Mutating a minibinder against a putative amidase

The target is a putative amidase domain-containing protein from Thermoactinomycetaceae.

Target sequence: MFVKTEKGALWMTSMVYNRQRAVAFANRYWNSHHPGYLLFEDDCTNFVSQCLYAGGMPMVFGSRKEGWWYRRDSRNHQWSFSWSVAHSLYLFLKKGGSTGRCRMVGSAGELLLGDVICYDWEGDGRFNHNTIVTAYDADGQPLVNAHTQNSLHRRWEYRDSPAWTPQTRYVFFRIE

Starting binder sequence: DDDDDDDEEFLKEFFKMYRKELKKIKKVNKKALIKIAGRSSKGQIYQSVLQSMSDKKVKKLYKKFMK

Co-folded model of the target and the binder:
Amino acid sequence: MFVKTEKGALWMTSMVYNRQRAVAFANRYWNSHHPGYLLFEDDCTNFVSQCLYAGGMPMVFGSRKEGWWYRRDSRNHQWSFSWSVAHSLYLFLKKGGSTGRCRMVGSAGELLLGDVICYDWEGDGRFNHNTIVTAYDADGQPLVNAHTQNSLHRRWEYRDSPAWTPQTRYVFFRIE
Amino acid sequence: DDDDDDDEEFLKEFFKMYRKELKKIKKVNKKALIKIAGRSSKGQIYQSVLQSMSDKKVKKLYKKFMK
């Protein structure tokens, strides 16, 4: 997508994060689950992590507390906290994510397809939920997909959620 | 078992905080503990650890902490 040289240098396609593949995964599995992963009781972060990985975001292996990874063999699944816990994914993205290029943006209007929103329901600095941008409404506002309350093209503000409070804080991440 | 010590350390606070609720469980298994963990602000961490464990290991740990 980005690098094609017109002057006889090497051709390269640099597709660090494939937003279309991430969104396709999110639209395919918003109401189901991919059989390669466990389904968690609170699945919001596991779902978003799968979408990011489907878009090409590389895993970063480490201890349970480090990196962002999901490992499986036939019957044994293991994962980092950042793969399955909303606050841990928030911290991972805040530090730049797998590529070092993930960053906060100032508003929902700056989000692209495949970007991530993190939610702090109580406004206390602890994030409880994550979603992935999969569409835009008629006014250009992002719509999101999520698990646990399985959601397709839901309004990003989540004001209809019983978890939402007037203290709710959002962090908008550009995934790159 | 190195992983067993790690799981136990992450769940120590959970067992302490929810001792009364945990005593009321009629059938001790992973699913029951995961439900109680959902009450905590750290619930996703506890649930992630519990999800990684077998039911056999969950029962062993329950017995250890609840004696």
């Amino acid at each position: 997508m980005f690098v094609k040289t017109e002057k006889g240098a090497l051709w390269m396609t640099s597709m660090v994060y494939n937003r279309q593949r991430a969104v396709a995964f999110a639209n395919r599995y918003w109401n189901s689950h991919h059989p390669g992963y466990l389904l968690f009781e609170d699945d919001c972060t596991n779902f978003v992590s799968q979408c990011l990985y489907a878009g090409g975001m590389p895993m970063v292996f480490g201890s349970r507390k480090e990196g962002w990874w999901y490992r499986r063999d036939s019957r044994n699944h293991q994962w980092s906290f950042s793969w399955s816990v909303a606050h841990s994914l928030y911290l991972f993205l805040k530090k730049g994510g797998s590529t070092g290029r993930c960053r906060m943006v100032g508003s929902a209007g700056e989000l692209l397809l495949g970007d991530v929103i993190c939610y702090d329901w109580e406004g206390d600095g602890r994030f409880n939920h994550n979603t992935i941008v999969t569409a835009y409404d008629a006014d250009g506002q992002p719509l999101v997909n999520a698990h646990t309350q399985n959601s397709l093209h839901r309004r990003w503000e989540y004001r209809d959620s019983p978890a939402w409070t007037p203290q709710t804080r959002y962090v908008f991440f550009r995934i790159e | 078992d190195d992983d067993d010590d790690d799981d136990e350390e992450f769940l120590k606070e959970f067992f302490k905080m929810y001792r009364k609720e945990l005593k009321k469980i009629k059938k001790v298994n992973k699913k029951a503990l995961i439900k109680i963990a959902g009450r905590s602000s750290k619930g996703q961490i506890y649930q992630s650890v519990l999800q990684s464990m077998s039911d056999k290991k969950v029962k062993k740990l329950y017995k250890k902490f609840m004696k």

All structures and binding effects described here are computed, not measured.

1. What does K42R/Q44H do to the starting binder, our first parent? Prediction: It is expected to reduce affinity sharply. The parent's Gln44, in helix 3, hydrogen-bonds to target Asp42 and the backbone of Ala86 and Asn128, while its loop residue Lys42 only grazes target Arg126. The mutant cannot be placed reliably, perhaps because a histidine ring cannot reproduce glutamine's bonding geometry.

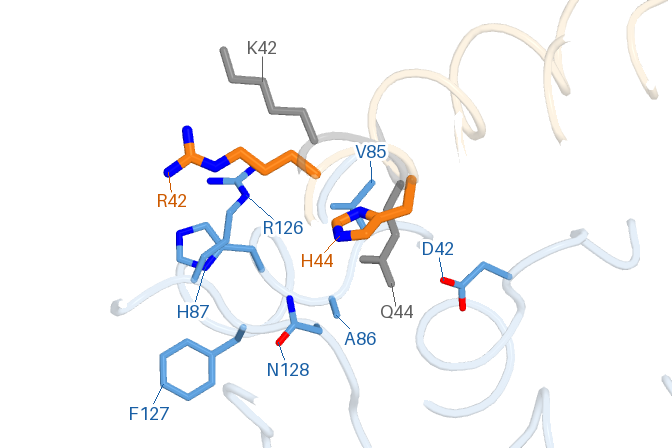
K42R/Q44H overlaid on the parent's pose, with old side chains gray, new ones orange and target residues, including Asp42, Arg126 and Asn128, blue. Only one of the repeated predictions is pictured each time, with dashes for its possible hydrogen bonds; a bond that most other predictions lack is treated as absent in the text.

2. How does I45Y/V49E fare in helix 3? Prediction: This mutant badly underperforms in silico. Binder Ile45 and Val49 both rest against target Phe81, and Ile45 also meets target Val85. No dependable complex emerges after the change, suggesting that this hydrophobic patch resists tyrosine's bulk, glutamate's charge or both.

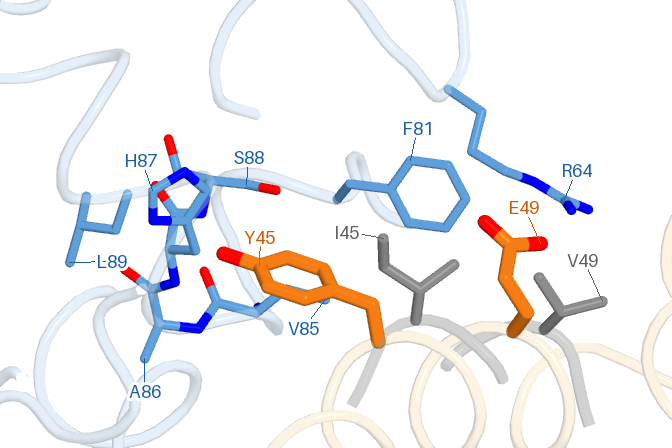
I45Y/V49E overlaid on the parent's pose, near target Phe81 and Val85.

3. What follows from I34L/S48P? Prediction: The pair is predicted to diminish binding greatly. In the parent, Ile34 of helix 2 lies against target Glu41, and Ser48 of helix 3 hydrogen-bonds to target Trp79 and Ser84. The mutant docks differently, with Leu34 on target Tyr136 and Pro48 on target Leu113. Proline lacks a hydroxyl and tends to disrupt helices, which could explain the move.

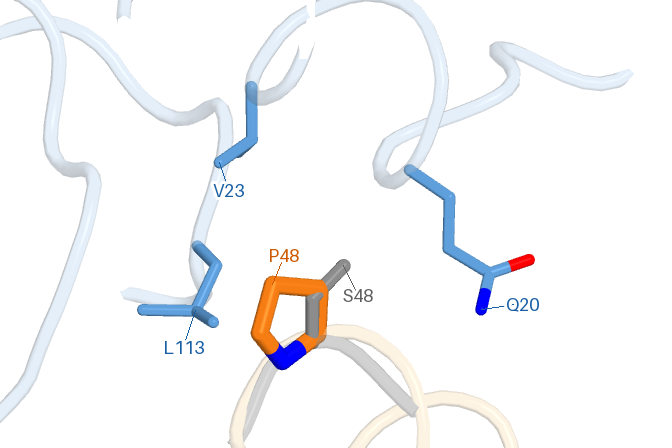
S48P with the parent overlaid on the mutant's pose, near target Gln20, Val23 and Leu113.

4. Does D7Y/K42Q help or hurt? Prediction: It underperforms the parent by a wide margin in silico. Binder Asp7, in helix 1, forms a salt bridge with target Arg64 that neutral tyrosine cannot make, and the mutant's placement is uncertain. Binder Lys42 has little target contact, but both mutants that replace it fare poorly, so it may share the blame.

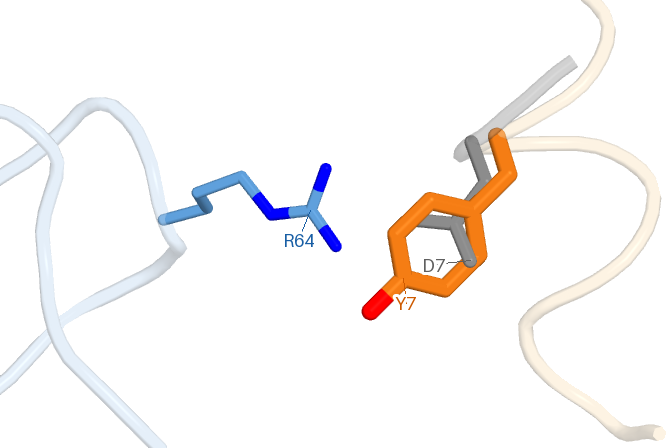
D7Y overlaid on the parent's pose, beside target Arg64.

5. How does D6A/S48H compare with the parent? Prediction: These mutations are expected to reduce affinity severely. Binder Asp6, in helix 1, has no lasting target contact, whereas Ser48 nestles among target Trp79, Phe81 and Ser84. Histidine is probably too large for that space, although there is no trustworthy model of the bound mutant to show it.

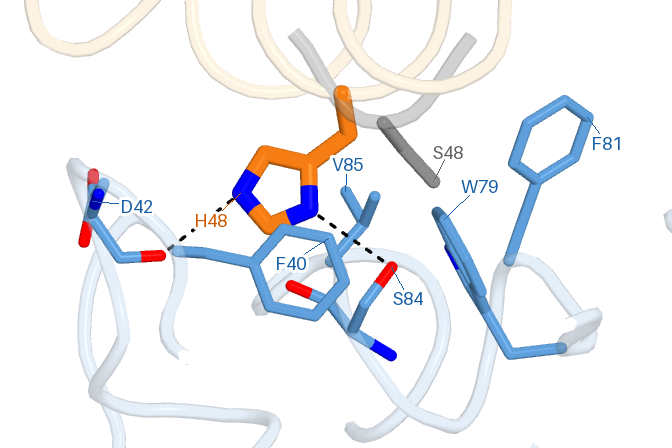
S48H among target Trp79, Phe81 and Ser84.

6. What happens when S41D/Q44E adds negative charge? Prediction: Binding is predicted to diminish steeply. The parent's loop residue Ser41 hydrogen-bonds through its backbone to target Arg126, while its Gln44 bonds to target Asp42. The mutant finds no clear docking position. Glutamate keeps glutamine's shape but loses its hydrogen-bond donor, and may repel that aspartate.

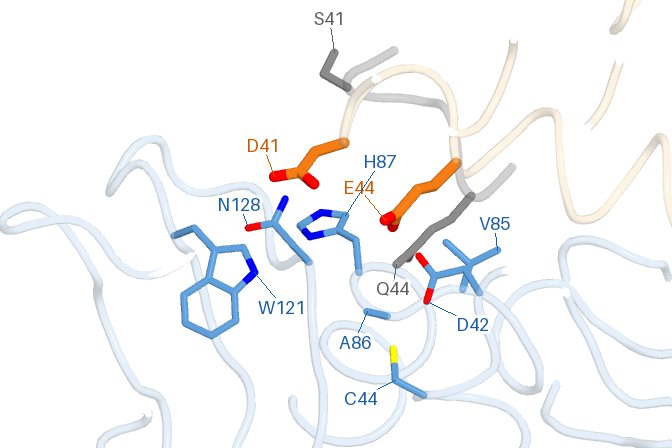
S41D/Q44E overlaid on the parent's pose, near target Asp42, Ala86 and Asn128.

7. What is the effect of Q51F/S52V in helix 3? Prediction: Affinity is expected to stay about the same, and the parent is retained. Like the residues they replace, binder Phe51 touches target Phe40 and Trp79, and Val52 touches Trp79. Phe51 also reaches target Leu38. Elsewhere, binder Ser41 and Gln47 engage target Asn128 and Phe40, respectively, while binder Ile34 leaves target Glu41. The aromatic surface seems to accept these hydrophobic residues without a net gain.

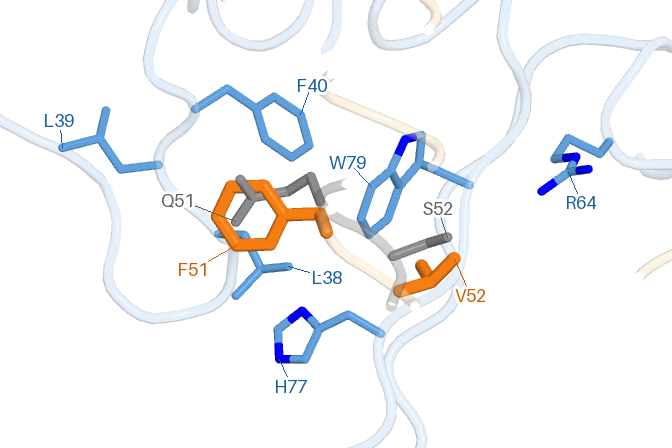
Q51F/S52V beside target Leu38, Phe40 and Trp79.

8. Where does F10M/Q44E stand? Prediction: In silico, it underperforms heavily. The parent's Phe10, in helix 1, leans on target Lys65 and Phe81, but the mutant's contacts cannot be assigned. Methionine gives up the aromatic ring, and glutamate at binder position 44 may again conflict with target Asp42. Either could be responsible.

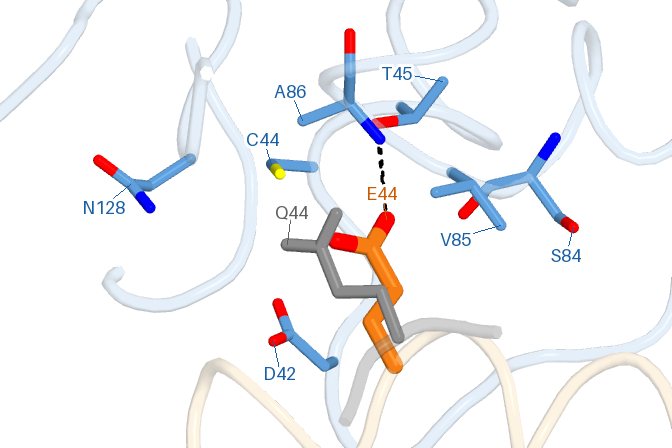
Q44E with target Asp42, Val85, Ala86 and Asn128.

9. What about F10D/Q44W, at the same positions? Prediction: This combination is predicted to diminish binding drastically. No convincing bound arrangement appears. Aspartate is a poor substitute for a ring lying against target Phe81, and tryptophan is probably too bulky to take over glutamine's bonds to the target backbone.

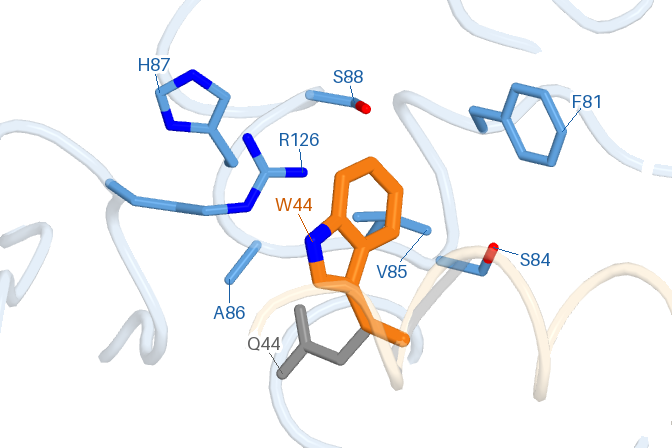
Q44W overlaid on the parent's pose, near target Val85, Ala86 and His87.

10. How does the binder respond to D6L/I45L? Prediction: The mutant strongly underperforms in silico. Binder Leu45 still meets target Phe81 and Val85, and Leu6, like Asp6, has no persistent partner. Binder Gln47 gains contact with target Phe40 and Glu41, but Phe10 comes away from target Lys65 and Phe81, and Ile34 from target Glu41. Leucine's different branching at position 45 may shift how the helices sit, though neither mutation is tested alone.

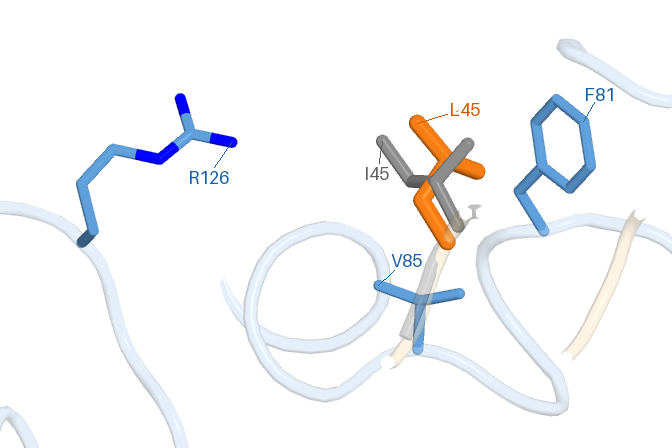
I45L beside target Phe81, Val85 and Arg126.

11. What does Q51D/S52I bring? Prediction: Affinity is expected to be much reduced. The parent's Gln51 and Ser52 together cover target Phe40 and Trp79, while the mutant has no well-defined seat. Since Q51F/S52V is tolerated, a short, charged aspartate against these rings is the likelier problem, although isoleucine may also crowd them.

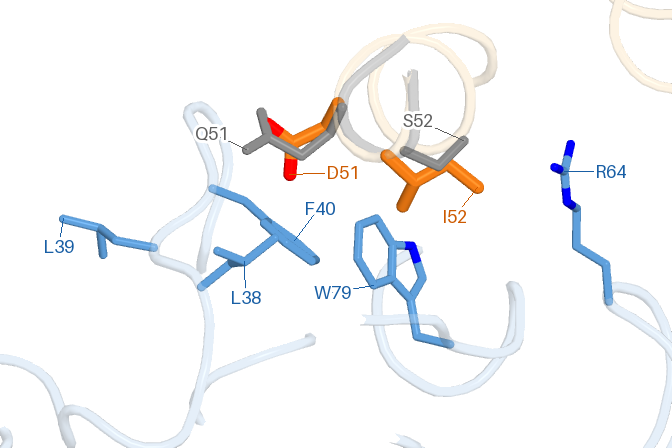
Q51D/S52I overlaid on the parent's pose, near target Phe40 and Trp79.

12. Which way does Q47F/V49Q move the design? Prediction: It is predicted to diminish binding substantially. In helix 3 of the parent, Gln47 brushes target Glu41 and Asp42, and Val49 sits on target Phe81. The mutant's orientation is unresolved. As with V49E, a polar residue may suit Phe81 poorly, and the new phenylalanine offers the acidic pair no side-chain hydrogen bond.

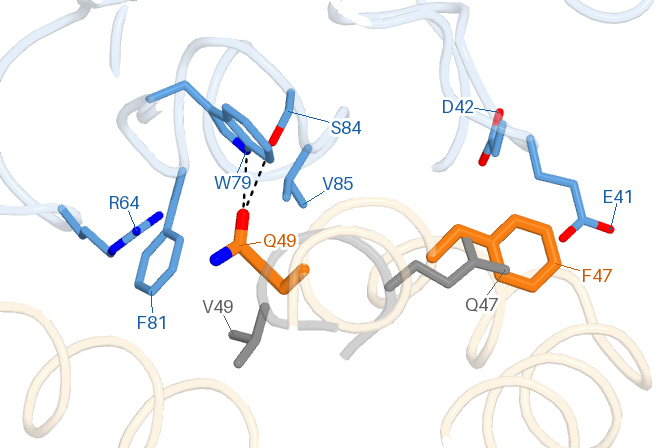
Q47F/V49Q with target Glu41, Asp42 and Phe81.

13. What comes of the smaller side chains in I34T/S48G? Prediction: They are expected to reduce affinity greatly. Threonine offers target Glu41 less packing surface, and glycine removes the hydroxyl that bonds to target Trp79 and Ser84. Glycine may also loosen helix 3, but the modelled complex is too uncertain to separate these effects.

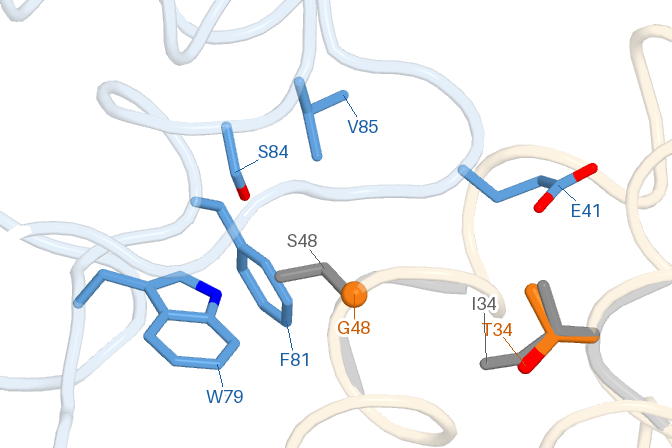
I34T/S48G overlaid on the parent's pose, near target Glu41, Trp79 and Ser84.

14. How does Y18M/S41P fare? Prediction: This mutant outperforms the parent in silico and replaces it. Binder position 18, in helix 1, makes no sustained target contact as either tyrosine or methionine. Binder Pro41 only skims target Arg126, where Ser41 has a backbone hydrogen bond. The contacts do not explain the gain, though proline might stiffen the loop or methionine might alter the binder's internal packing.

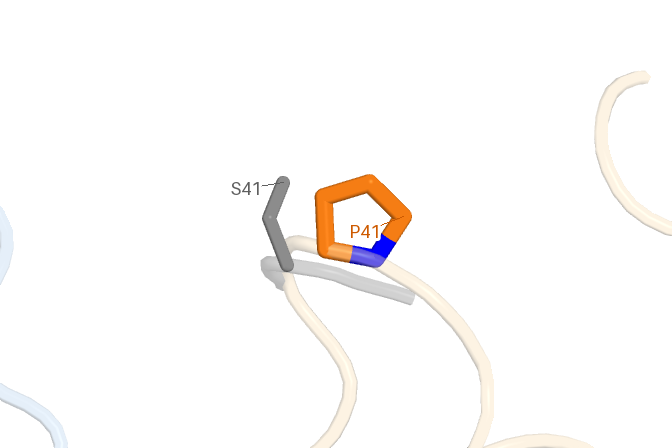
S41P, with no target residue close enough to be drawn.

15. What does D6L/G38L do to this new parent? Prediction: The pair is predicted to boost binding, and both mutations are kept. Binder Gly38, in helix 2, has no regular partner, but Leu38 rests against target Glu41 and Asp42. Binder Leu6 lightly touches target Lys65 and Phe81. Binder Lys35 now meets target Glu41, while Gln47 bonds to that residue's backbone and contacts target Phe40. Leu38 plausibly fills unused space, although its contribution is not isolated. D6L is evidently tolerated here, which casts more suspicion on I45L in mutant 10.

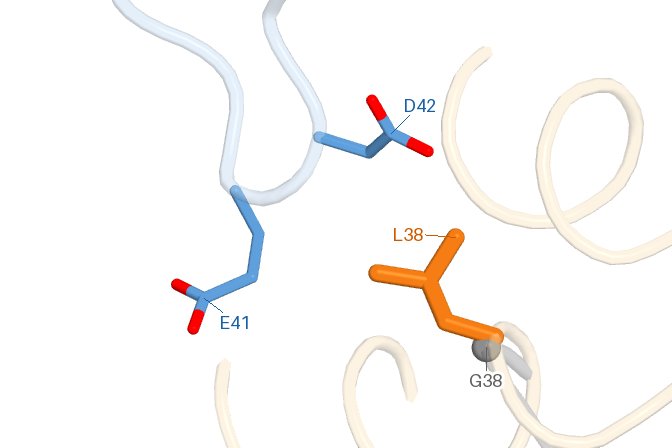
G38L beside target Glu41 and Asp42.

The best design overall carries D6L/Y18M/G38L/S41P and outperforms the starting binder in silico, with a confidently modelled interface.

Final binder sequence: DDDDDLDEEFLKEFFKMMRKELKKIKKVNKKALIKIALRSPKGQIYQSVLQSMSDKKVKKLYKKFMK

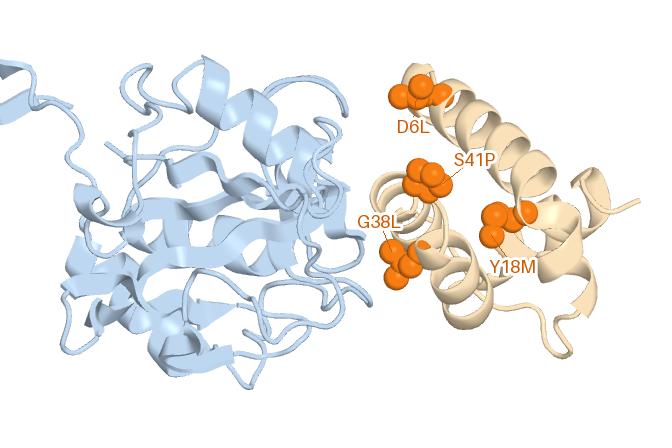
The final complex, with the target pale blue, the binder pale orange and the D6L/Y18M/G38L/S41P side chains as orange spheres.

The predictions favor a binder whose helix 3 carries the interface. They favor glutamine at position 44, bonding to target Asp42 and the backbone of Ala86 and Asn128, and a small serine at 48, bonding to target Trp79 and Ser84. Around these, binder Ile45 and Val49 supply branched hydrophobic side chains for the patch formed by target Phe81 and Val85. Binder positions 51 and 52 allow more freedom, covering target Phe40 and Trp79 about equally well as glutamine and serine or as phenylalanine and valine.

Outside that helix, the favored design keeps Asp7 for target Arg64, Phe10 for target Phe81 and Ile34 for target Glu41. It adds Leu38 against target Glu41 and Asp42 together with Leu6, and a loop proline at 41 together with Met18.

The predictions argue against acidic or aromatic residues at binder position 44, proline, histidine or glycine at 48, tyrosine or even leucine at 45, polar residues at 49 and aspartate at 51. Because every mutant carries paired mutations, each of these single-position preferences remains an inference.